Interviewer: How does a small protein grip a surface where exposed aromatic rings sit among many acidic side chains? That is the problem posed by this site on YafP, a putative N-acetyltransferase from Vibrio.

The target sequence is: MHDEIIITSNQNKFLPTLRQIYLASRTTTFKWLDSKQFCLADFDIDVEGEQIWVALCKGNPVGFISIWEPENFIHHLYISPEYTRKGIGARLLEFVKPRYTRLSLKCMQPNKSALNFYQSHGFISQSQHMDEFGGYHYLTYEE

The starting 63-residue minibinder is: MRLSAKDPHDARILRAKVRFMYARALRLGTSRADLERRIRELVALHPDFDFEEIREEVEEEQR

Structure prediction before any mutation:
């Protein structure tokens, strides 16, 4: 039996799990950063005011995408480490693509797998920059 | 990743988020103390923001 994935808007009952996903995924993904800086409260601050879509597996959150809608900026796309490589990231990304005329995001240069993922889904690197966390690509998608 | 106040793209978004938080709190009557506490937590992560300027701008717009 295949696990069913449902994408829905965020609800308060999902927040404890989303905080865990954000912490665990960042710790696994950004190994070049000091993960001692990461804590559960980071999620609430980092997503303030953003639209969040949640991927549910049997009612439990397994991933999310958050968007700063005034600029169509995808701020976060994270999948629970136990659910990676099951196409959930692609499902979330394809869910949001038709909702906006243009999307943008930042992808840290060391995160090669994410860069490959976004580019295989039609995102194009427009420029590269440096911030206090390291170098990043600014990627865009236009329908 | 957390937005960086030193990156122009991120700084613009952070400013817009702070403006949004203030405007919503004023409209909904959120206590000033609670709002200021939340803003201080955000500003502590982004010390280059002048949140007093943002507060003044939002309050003038709400008059």
């Amino acid at each position: 039996m295949h696990d069913e994935i449902i994408i829905t808007s965020n609800q308060n009952k999902f927040l404890p799990t989303l905080r865990q996903i954000y912490l665990a995924s960042r710790t696994t993904t950004f190994k070049w950063l000091d993960s001692k800086q990461f804590c559960l409260a980071d999620f609430d601050i980092d997503v303030e005011g953003e639209q969040i879509w949640v991927a549910l597996c049997k009612g439990n959150p397994v991933g999310f995408i958050s968007i700063w809608e005034p600029e169509n900026f995808i701020h976060h796309l994270y999948i629970s480490p136990e659910y990676t490589r099951k196409g959930i990231g692609a499902r979330l990304l394809e869910f949001v693509k038709p909702r906006y005329t243009r999307l943008s995001l930042k992808c840290m240069q060391p995160n090669k797998s994410a860069l490959n993922f976004y580019q295989s889904h039609g995102f194009i690197s427009q420029s590269q920059h440096m911030d206090e966390f390291g170098g990043y690509h600014y990627l865009t998608y236009e329908e | 990743m957390r937005l960086s106040a030193k990156d122009p793209h991120d700084a613009r978004i952070l400013r817009a988020k702070v403006r949004f938080m203030y405007a919503r709190a004023l409209r909904l009557g959120t206590s000033r103390a609670d709002l200021e506490r939340r803003i201080r937590e955000l500003v502590a992560l982004h010390p280059d923001f002048d949140f007093e300027e943002i507060r003044e701008e939002v309050e003038e717009e709400q008059r």

Designer: Rings offer nonpolar surface to cover, while nearby charges need partners or access to water. All the structures and outcomes here are computed, and none has been tested experimentally. Each variant is compared with the parent sequence, the best design up to that point.

Interviewer: What do A16K, R24N and R38Y do to the binder's first two helices?

Designer: They are predicted to be strongly deleterious. In the parent, Ala16 rests on target Trp68, while Arg24 and Arg38 form salt bridges with target Glu48. The variant has no reliable placement, perhaps because it loses both bridges and crowds the ring.

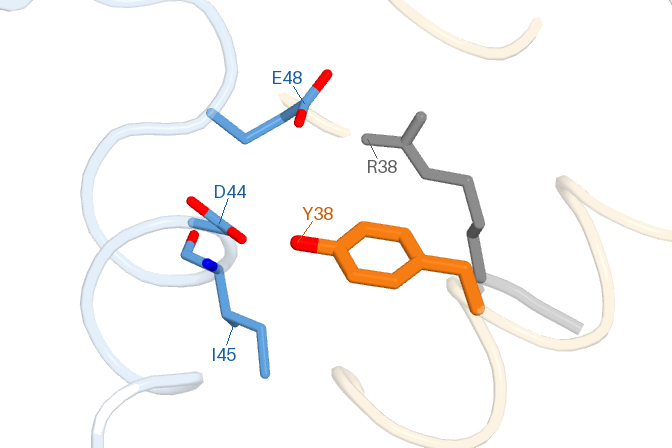
R38Y overlaid on the parent's pose near target Ile45 and Glu48, with the old side chain gray, the new one orange and target residues blue. These views use one predicted model apiece and draw its polar contacts as dashes; a bond that most other predictions lack is treated as absent in the text.

Interviewer: And R12H, I13V and F20Y, all in helix 1?

Designer: By the model, binding is far less likely. Binder Arg12 normally pairs with target Glu71, Ile13 covers target Trp68, Glu71 and Phe73, and Phe20 grazes target Gly49. Histidine is mostly uncharged and valine is smaller, which may explain why no dependable complex emerges.

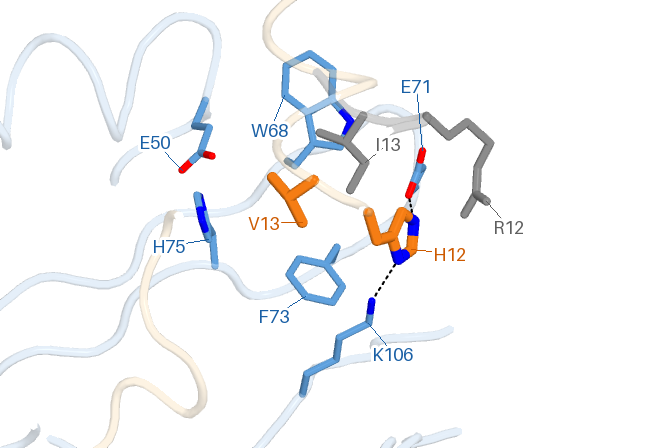
I13V and R12H with target Trp68, Glu71 and Phe73.

Interviewer: What about L3E, F20A and L42K?

Designer: That set is also predicted to be very deleterious, and its position is uncertain. Binder Leu3, in the N-terminal loop, lies against target His75, so glutamate puts charge into a packing contact. The other two positions have little contact to lose.

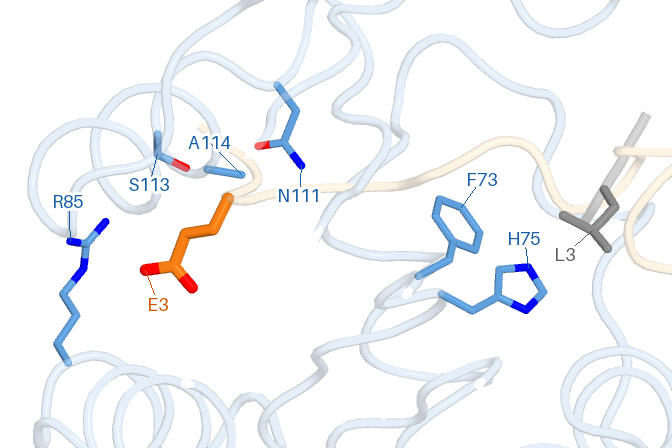
L3E overlaid on the parent's pose, with target Phe73 and His75.

Interviewer: How do D10N, A16L and R38M fare?

Designer: The variant is much less likely to bind, by the model, which cannot place it confidently. Asparagine keeps the shape of binder Asp10, in helix 1, but lacks the charge that pairs with target Lys106. Methionine likewise cannot bridge to target Glu48.

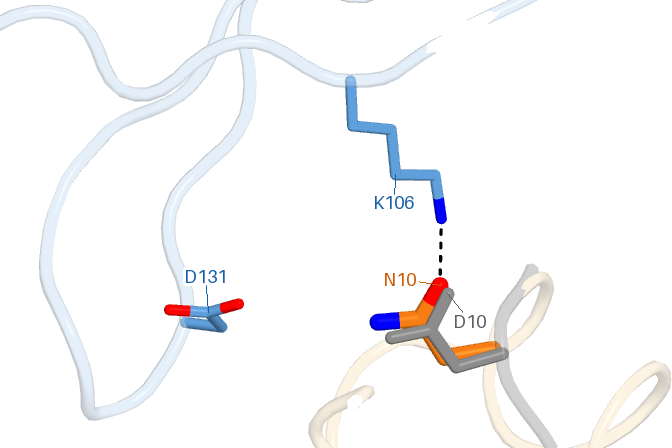
D10N with target Lys106 and Asp131.

Interviewer: Suppose the mutations are D10Q, A16F and M21K.

Designer: The predicted effect is severely deleterious. Binder Lys21 could in principle pair with target Glu48, which Met21 touches, but no convincing arrangement appears. Losing the bridge to target Lys106 and adding bulk beside target Trp68 are both possible causes.

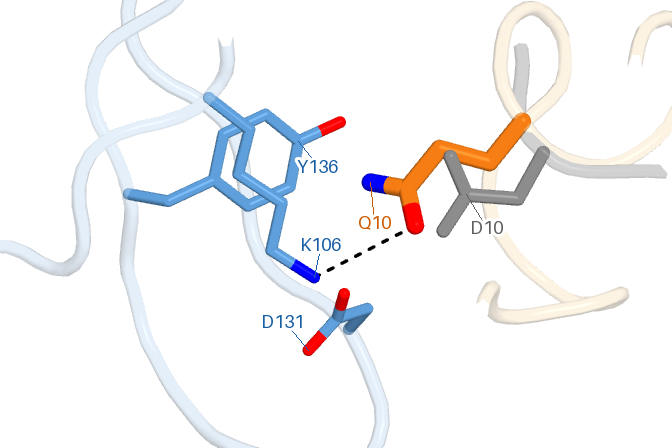
D10Q with target Lys106, Asp131 and Tyr136.

Interviewer: What happens with D7E, D10S and R12K?

Designer: Binding becomes far less likely, by the model. Binder Asp7, in the loop, hydrogen-bonds to target Tyr136. Glu7 and Lys12 keep their charges but change reach, and Ser10 gives up a salt bridge. With the complex unresolved, their effects cannot be separated.

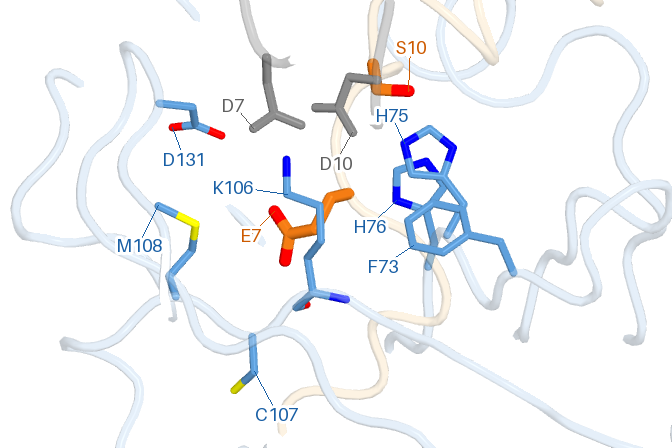
D7E and D10S overlaid on the parent's pose, with target Lys106 and Asp131.

Interviewer: And S4N, F20Q and E53G?

Designer: These are predicted to be beneficial, and the variant becomes the parent sequence. In the binder's loop, Ser4's hydrogen bond to target Glu132 gives way to one from Asn4 to target Asp131, plus contact with target Phe133. Gln20 reaches target Trp68, whereas position 53, in helix 3, stays off the interface.

Elsewhere, binder Asp7 gains a bridge to target Lys106, His9 meets target Tyr138, Leu42 meets target Ile45, and Asp10 no longer crowds the like charge of target Asp131. Any of these could contribute.

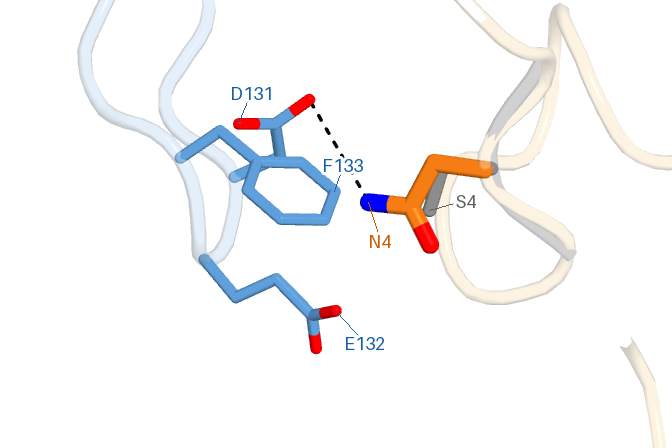
S4N with target Asp131, Glu132 and Phe133.

Interviewer: From there, what do A16G, F51H and E56R do?

Designer: They make binding more likely, by the model, and are carried forward. Binder Gly16 only brushes target Trp68, and the two helix 3 positions make no lasting contact. Binder Arg2 adds packing against target Ile45, which Leu45 loses, and Arg12 against target Glu71, though Asp10 again nears target Asp131. Removing a methyl may let helix 1 settle, but the contacts don't clearly explain the gain.

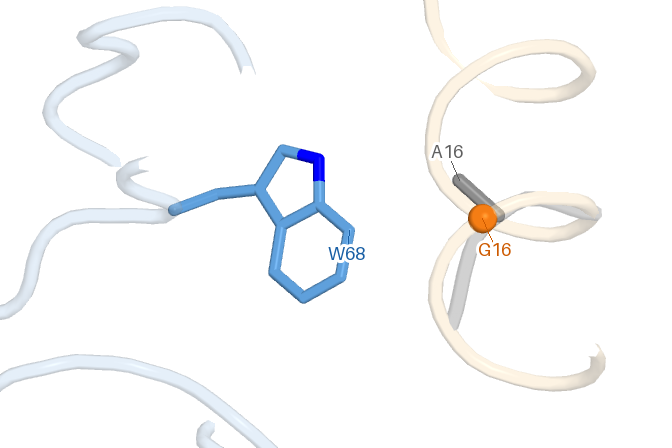
A16G with target Trp68.

Interviewer: How about N4Y, R12H and K17H?

Designer: A strongly deleterious effect is predicted, without a trustworthy complex. The parent's Lys17, in helix 1, bridges to target Glu50, lies on target Trp68 and hydrogen-bonds to the backbone of target Glu48. Short, largely neutral histidines probably replace neither it nor Arg12.

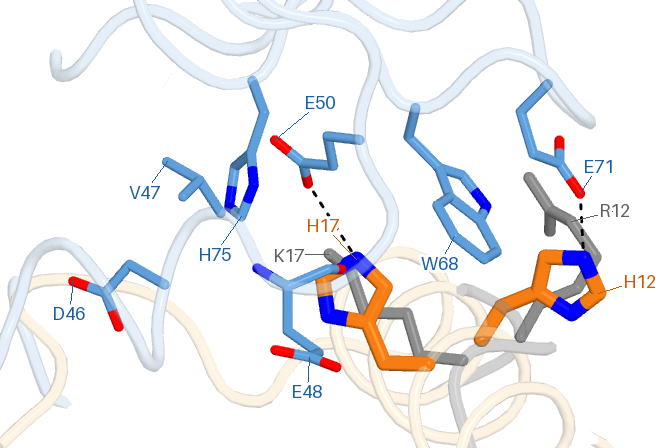
K17H and R12H with target Glu48, Glu50, Trp68 and Glu71.

Interviewer: What if the binder's N-terminal loop takes R2E, K6L and D7S?

Designer: It is far less likely to bind, by the model. Binder Arg2 bridges to target Asp42 and Asp46, and Lys6 to target Glu132, while their replacements hold no contact. Ser7 keeps the hydrogen bond to target Tyr136, but binder Met1 loses its bond to target His75. Lost charge pairing plausibly loosens the loop.

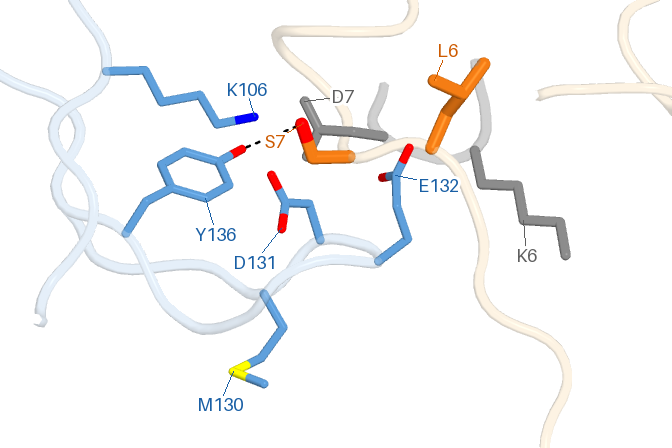
D7S and K6L with target Asp131, Glu132 and Tyr136.

Interviewer: And N4Y with R38L and L45Y?

Designer: Together they are predicted to be highly deleterious. Binder Tyr4 loses the hydrogen bond to target Asp131, and Leu38 cannot bridge to target Glu48. Tyr45, in a loop, still meets target Phe133, as Leu45 does, but the binder shifts and Arg2 lets go of target Asp46.

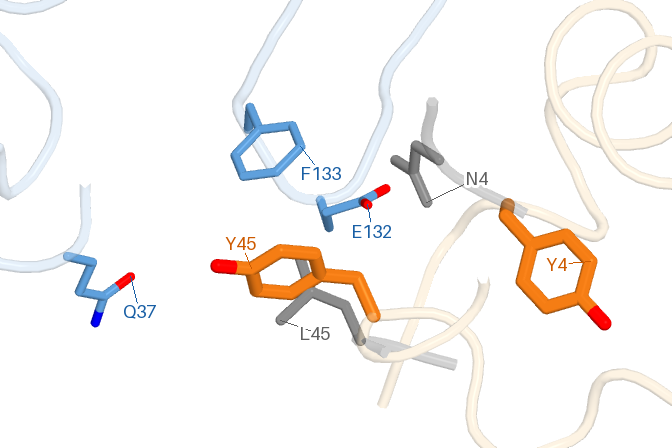
N4Y and L45Y with target Glu132 and Phe133, the parent overlaid on the new pose.

Interviewer: What comes of M1V, D7S and H9R?

Designer: The variant is less likely to bind, by the model, though the drop is moderate. Binder Val1 retains target Phe30 and His75 and adds target Lys106 and Met108, but loses Met1's contacts with target Leu33 and Tyr22. Ser7 hardly reaches target Tyr136, and Arg9 keeps target Tyr138 while losing Phe73. Thinner aromatic contact may be the cost.

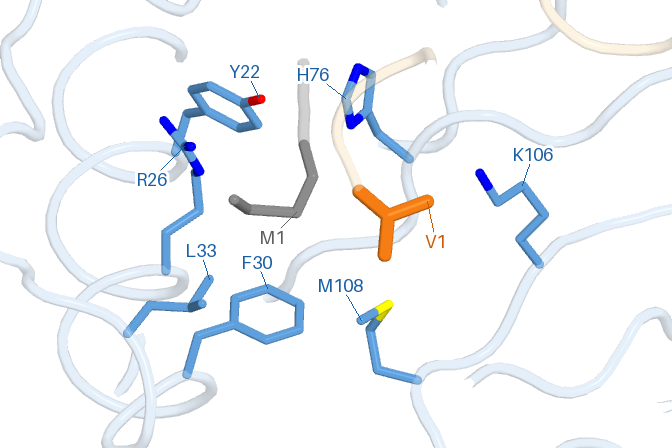
M1V with target Tyr22, Phe30, Leu33 and Met108.

Interviewer: How do D7E, I13L and L45I compare?

Designer: They are predicted to be very deleterious. The binder sits differently: Glu7 loses target Tyr136, Leu13 trades target Phe73 for His75, and Ile45 still touches target Phe133. All three mutations conserve chemistry, which suggests that length and branching matter here.

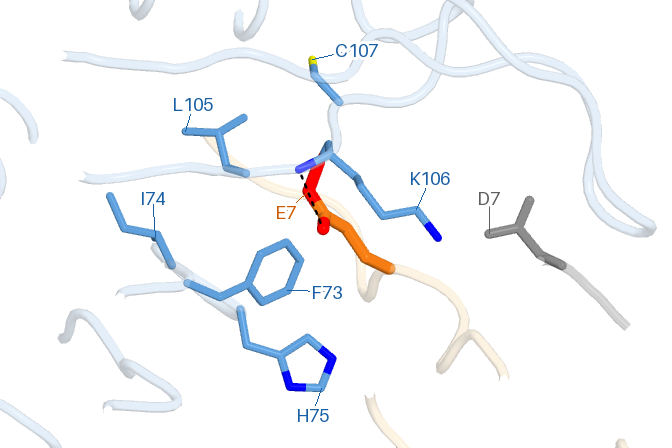
D7E with target Phe73, His75 and Lys106, the parent overlaid on the new pose.

Interviewer: And L3M, R12W and G16M?

Designer: Binding is much less likely, by the model, and no clear binding mode remains. Binder Trp12 cannot form the bridge to target Glu71, Met16 may crowd target Trp68, and Met3 changes the shape facing target His75.

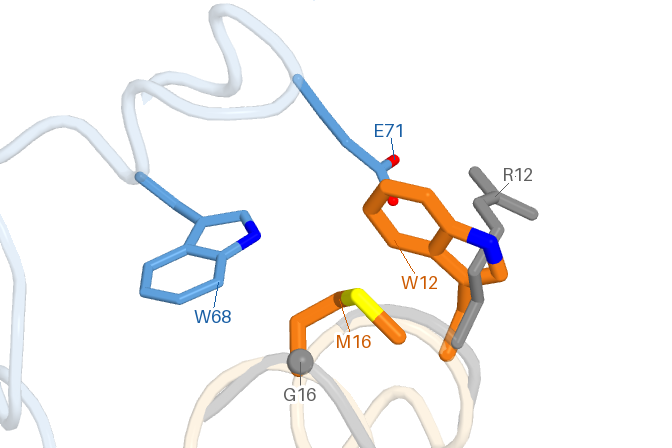
R12W and G16M overlaid on the parent's pose, with target Trp68 and Glu71.

Interviewer: What about R2Y, M21E and R24Y?

Designer: The prediction is sharply deleterious, with the binder's location in doubt. The tyrosines remove binder charges that pair with target Asp42, Asp46 and Glu48. Binder Glu21 also puts an acid where methionine meets target Glu48, so repulsion may add to the loss.

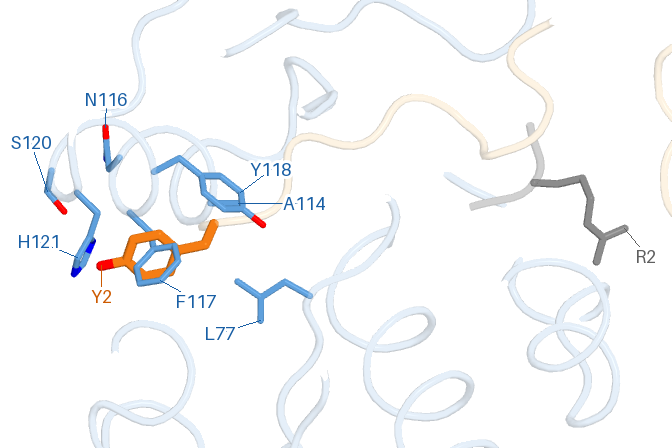
R2Y overlaid on the parent's pose, with target Leu77, Phe117 and Tyr118.

Interviewer: What do Q20E, H46S and E57R give?

Designer: This variant is more likely to bind, by the model, and becomes the parent sequence. Binder Glu20 lies on target Trp68 just as glutamine does. Ser46 drops a faint loop contact with target Glu132, and Arg57, in helix 3, has none. Binder Asn4 moves its hydrogen bond from target Asp131 to Glu132 and leaves Phe133. These small changes offer no obvious explanation.

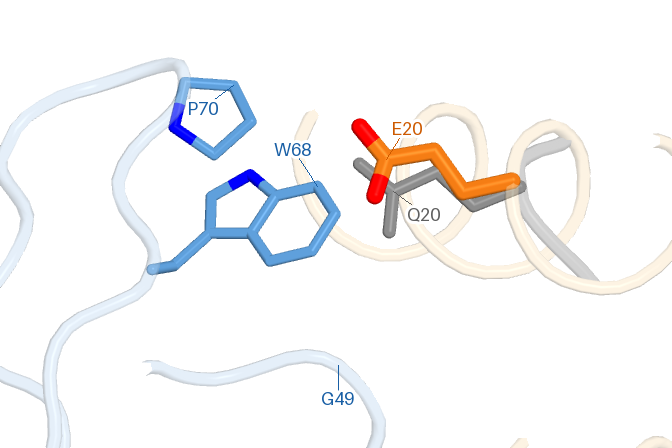
Q20E with target Gly49, Trp68 and Pro70.

Interviewer: And R2Q, D7Y and E20L?

Designer: They are predicted to be strongly deleterious. The binder adopts another orientation, with Gln2 by target Thr29, Phe30 and Asn111, away from the aspartates. Binder Tyr7 loses target Lys106 and Tyr136, though Leu20 still meets target Trp68. The lost salt bridges may be what holds the parent's loop in place.

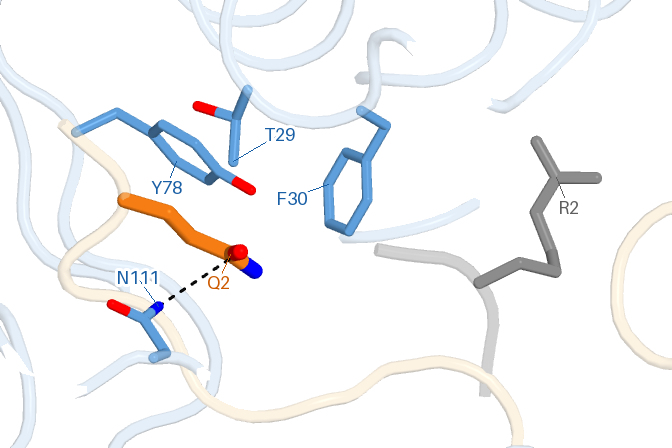
R2Q with target Thr29, Phe30 and Asn111, the parent overlaid on the new pose.

Interviewer: How does the binder respond to L3I, I13A and R38N?

Designer: By the model, it is far less likely to bind and finds no dependable position. Binder Ala13 is probably too small to cover target Trp68 and Phe73, Asn38 has no charge for target Glu48, and Ile3 reshapes the contact with target His75.

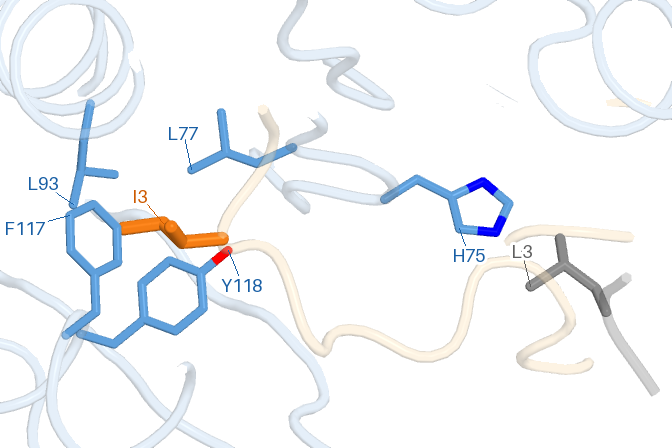
L3I overlaid on the parent's pose, with target His75 and Leu77.

Interviewer: And to R12Y, I13L and G16E?

Designer: That combination is predicted to be highly deleterious. Binder Tyr12 hydrogen-bonds to target Glu71 in place of the salt bridge, and Leu13 keeps only target Phe73. Binder Glu16 gains a hydrogen bond to target Trp68 but sits near the like charge of target Glu71, a trade that seems unfavorable.

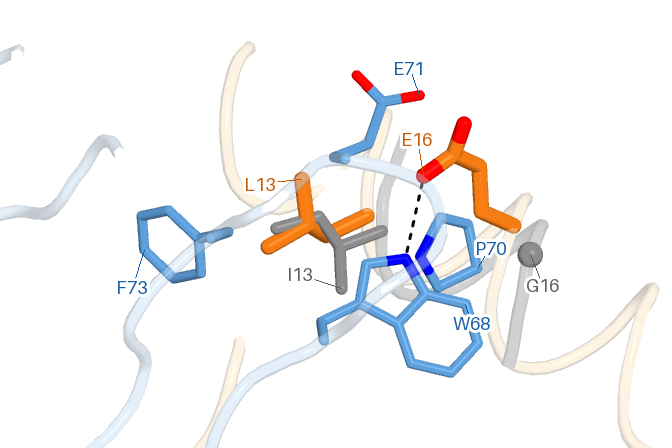
I13L and G16E with target Trp68, Glu71 and Phe73.

Interviewer: Which design comes out best overall?

Designer: The one carrying S4N, A16G, F20E, H46S, F51H, E53G, E56R and E57R. By the model, it is far more likely to bind than the starting design, and its interface is confidently predicted.

Its sequence is: MRLNAKDPHDARILRGKVREMYARALRLGTSRADLERRIRELVALSPDFDHEGIRRRVEEEQR

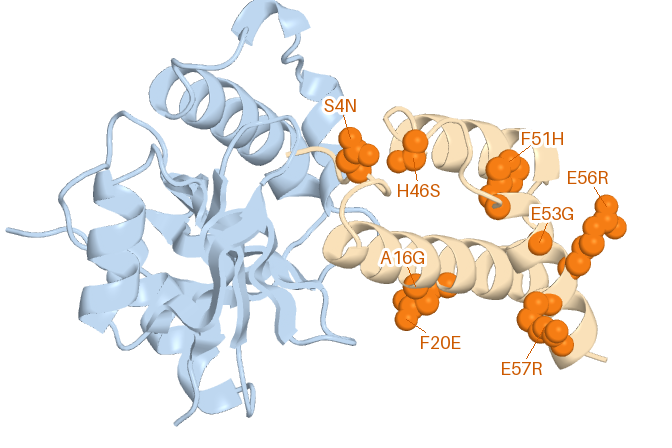
The final complex, with the target pale blue, the binder pale orange and side chains that differ from the start as orange spheres.

Interviewer: So what does this target want from a binder?

Designer: Mutations always come in threes, so every single-position lesson is an inference. The predictions favor positive binder side chains facing the target's acids: Arg2 at Asp42 and Asp46, Arg12 at Glu71, Lys17 at Glu50, and Arg38 at Glu48. Binder Asp7 and Asp10 supply the opposite charge for target Lys106, and Asp7 also hydrogen-bonds to target Tyr136.

For packing, they favor binder Met1 against target Phe30 and Leu33, Leu3 on target His75, His9 by target Phe73 and Tyr138, and Ile13 across target Trp68 and Phe73. The best designs also have asparagine at binder position 4, glycine at 16, and glutamine or glutamate at 20.

The predictions argue against removing the paired charges, putting anything larger than alanine at binder position 16, or assuming that similar side chains are interchangeable at positions 3, 7 and 13.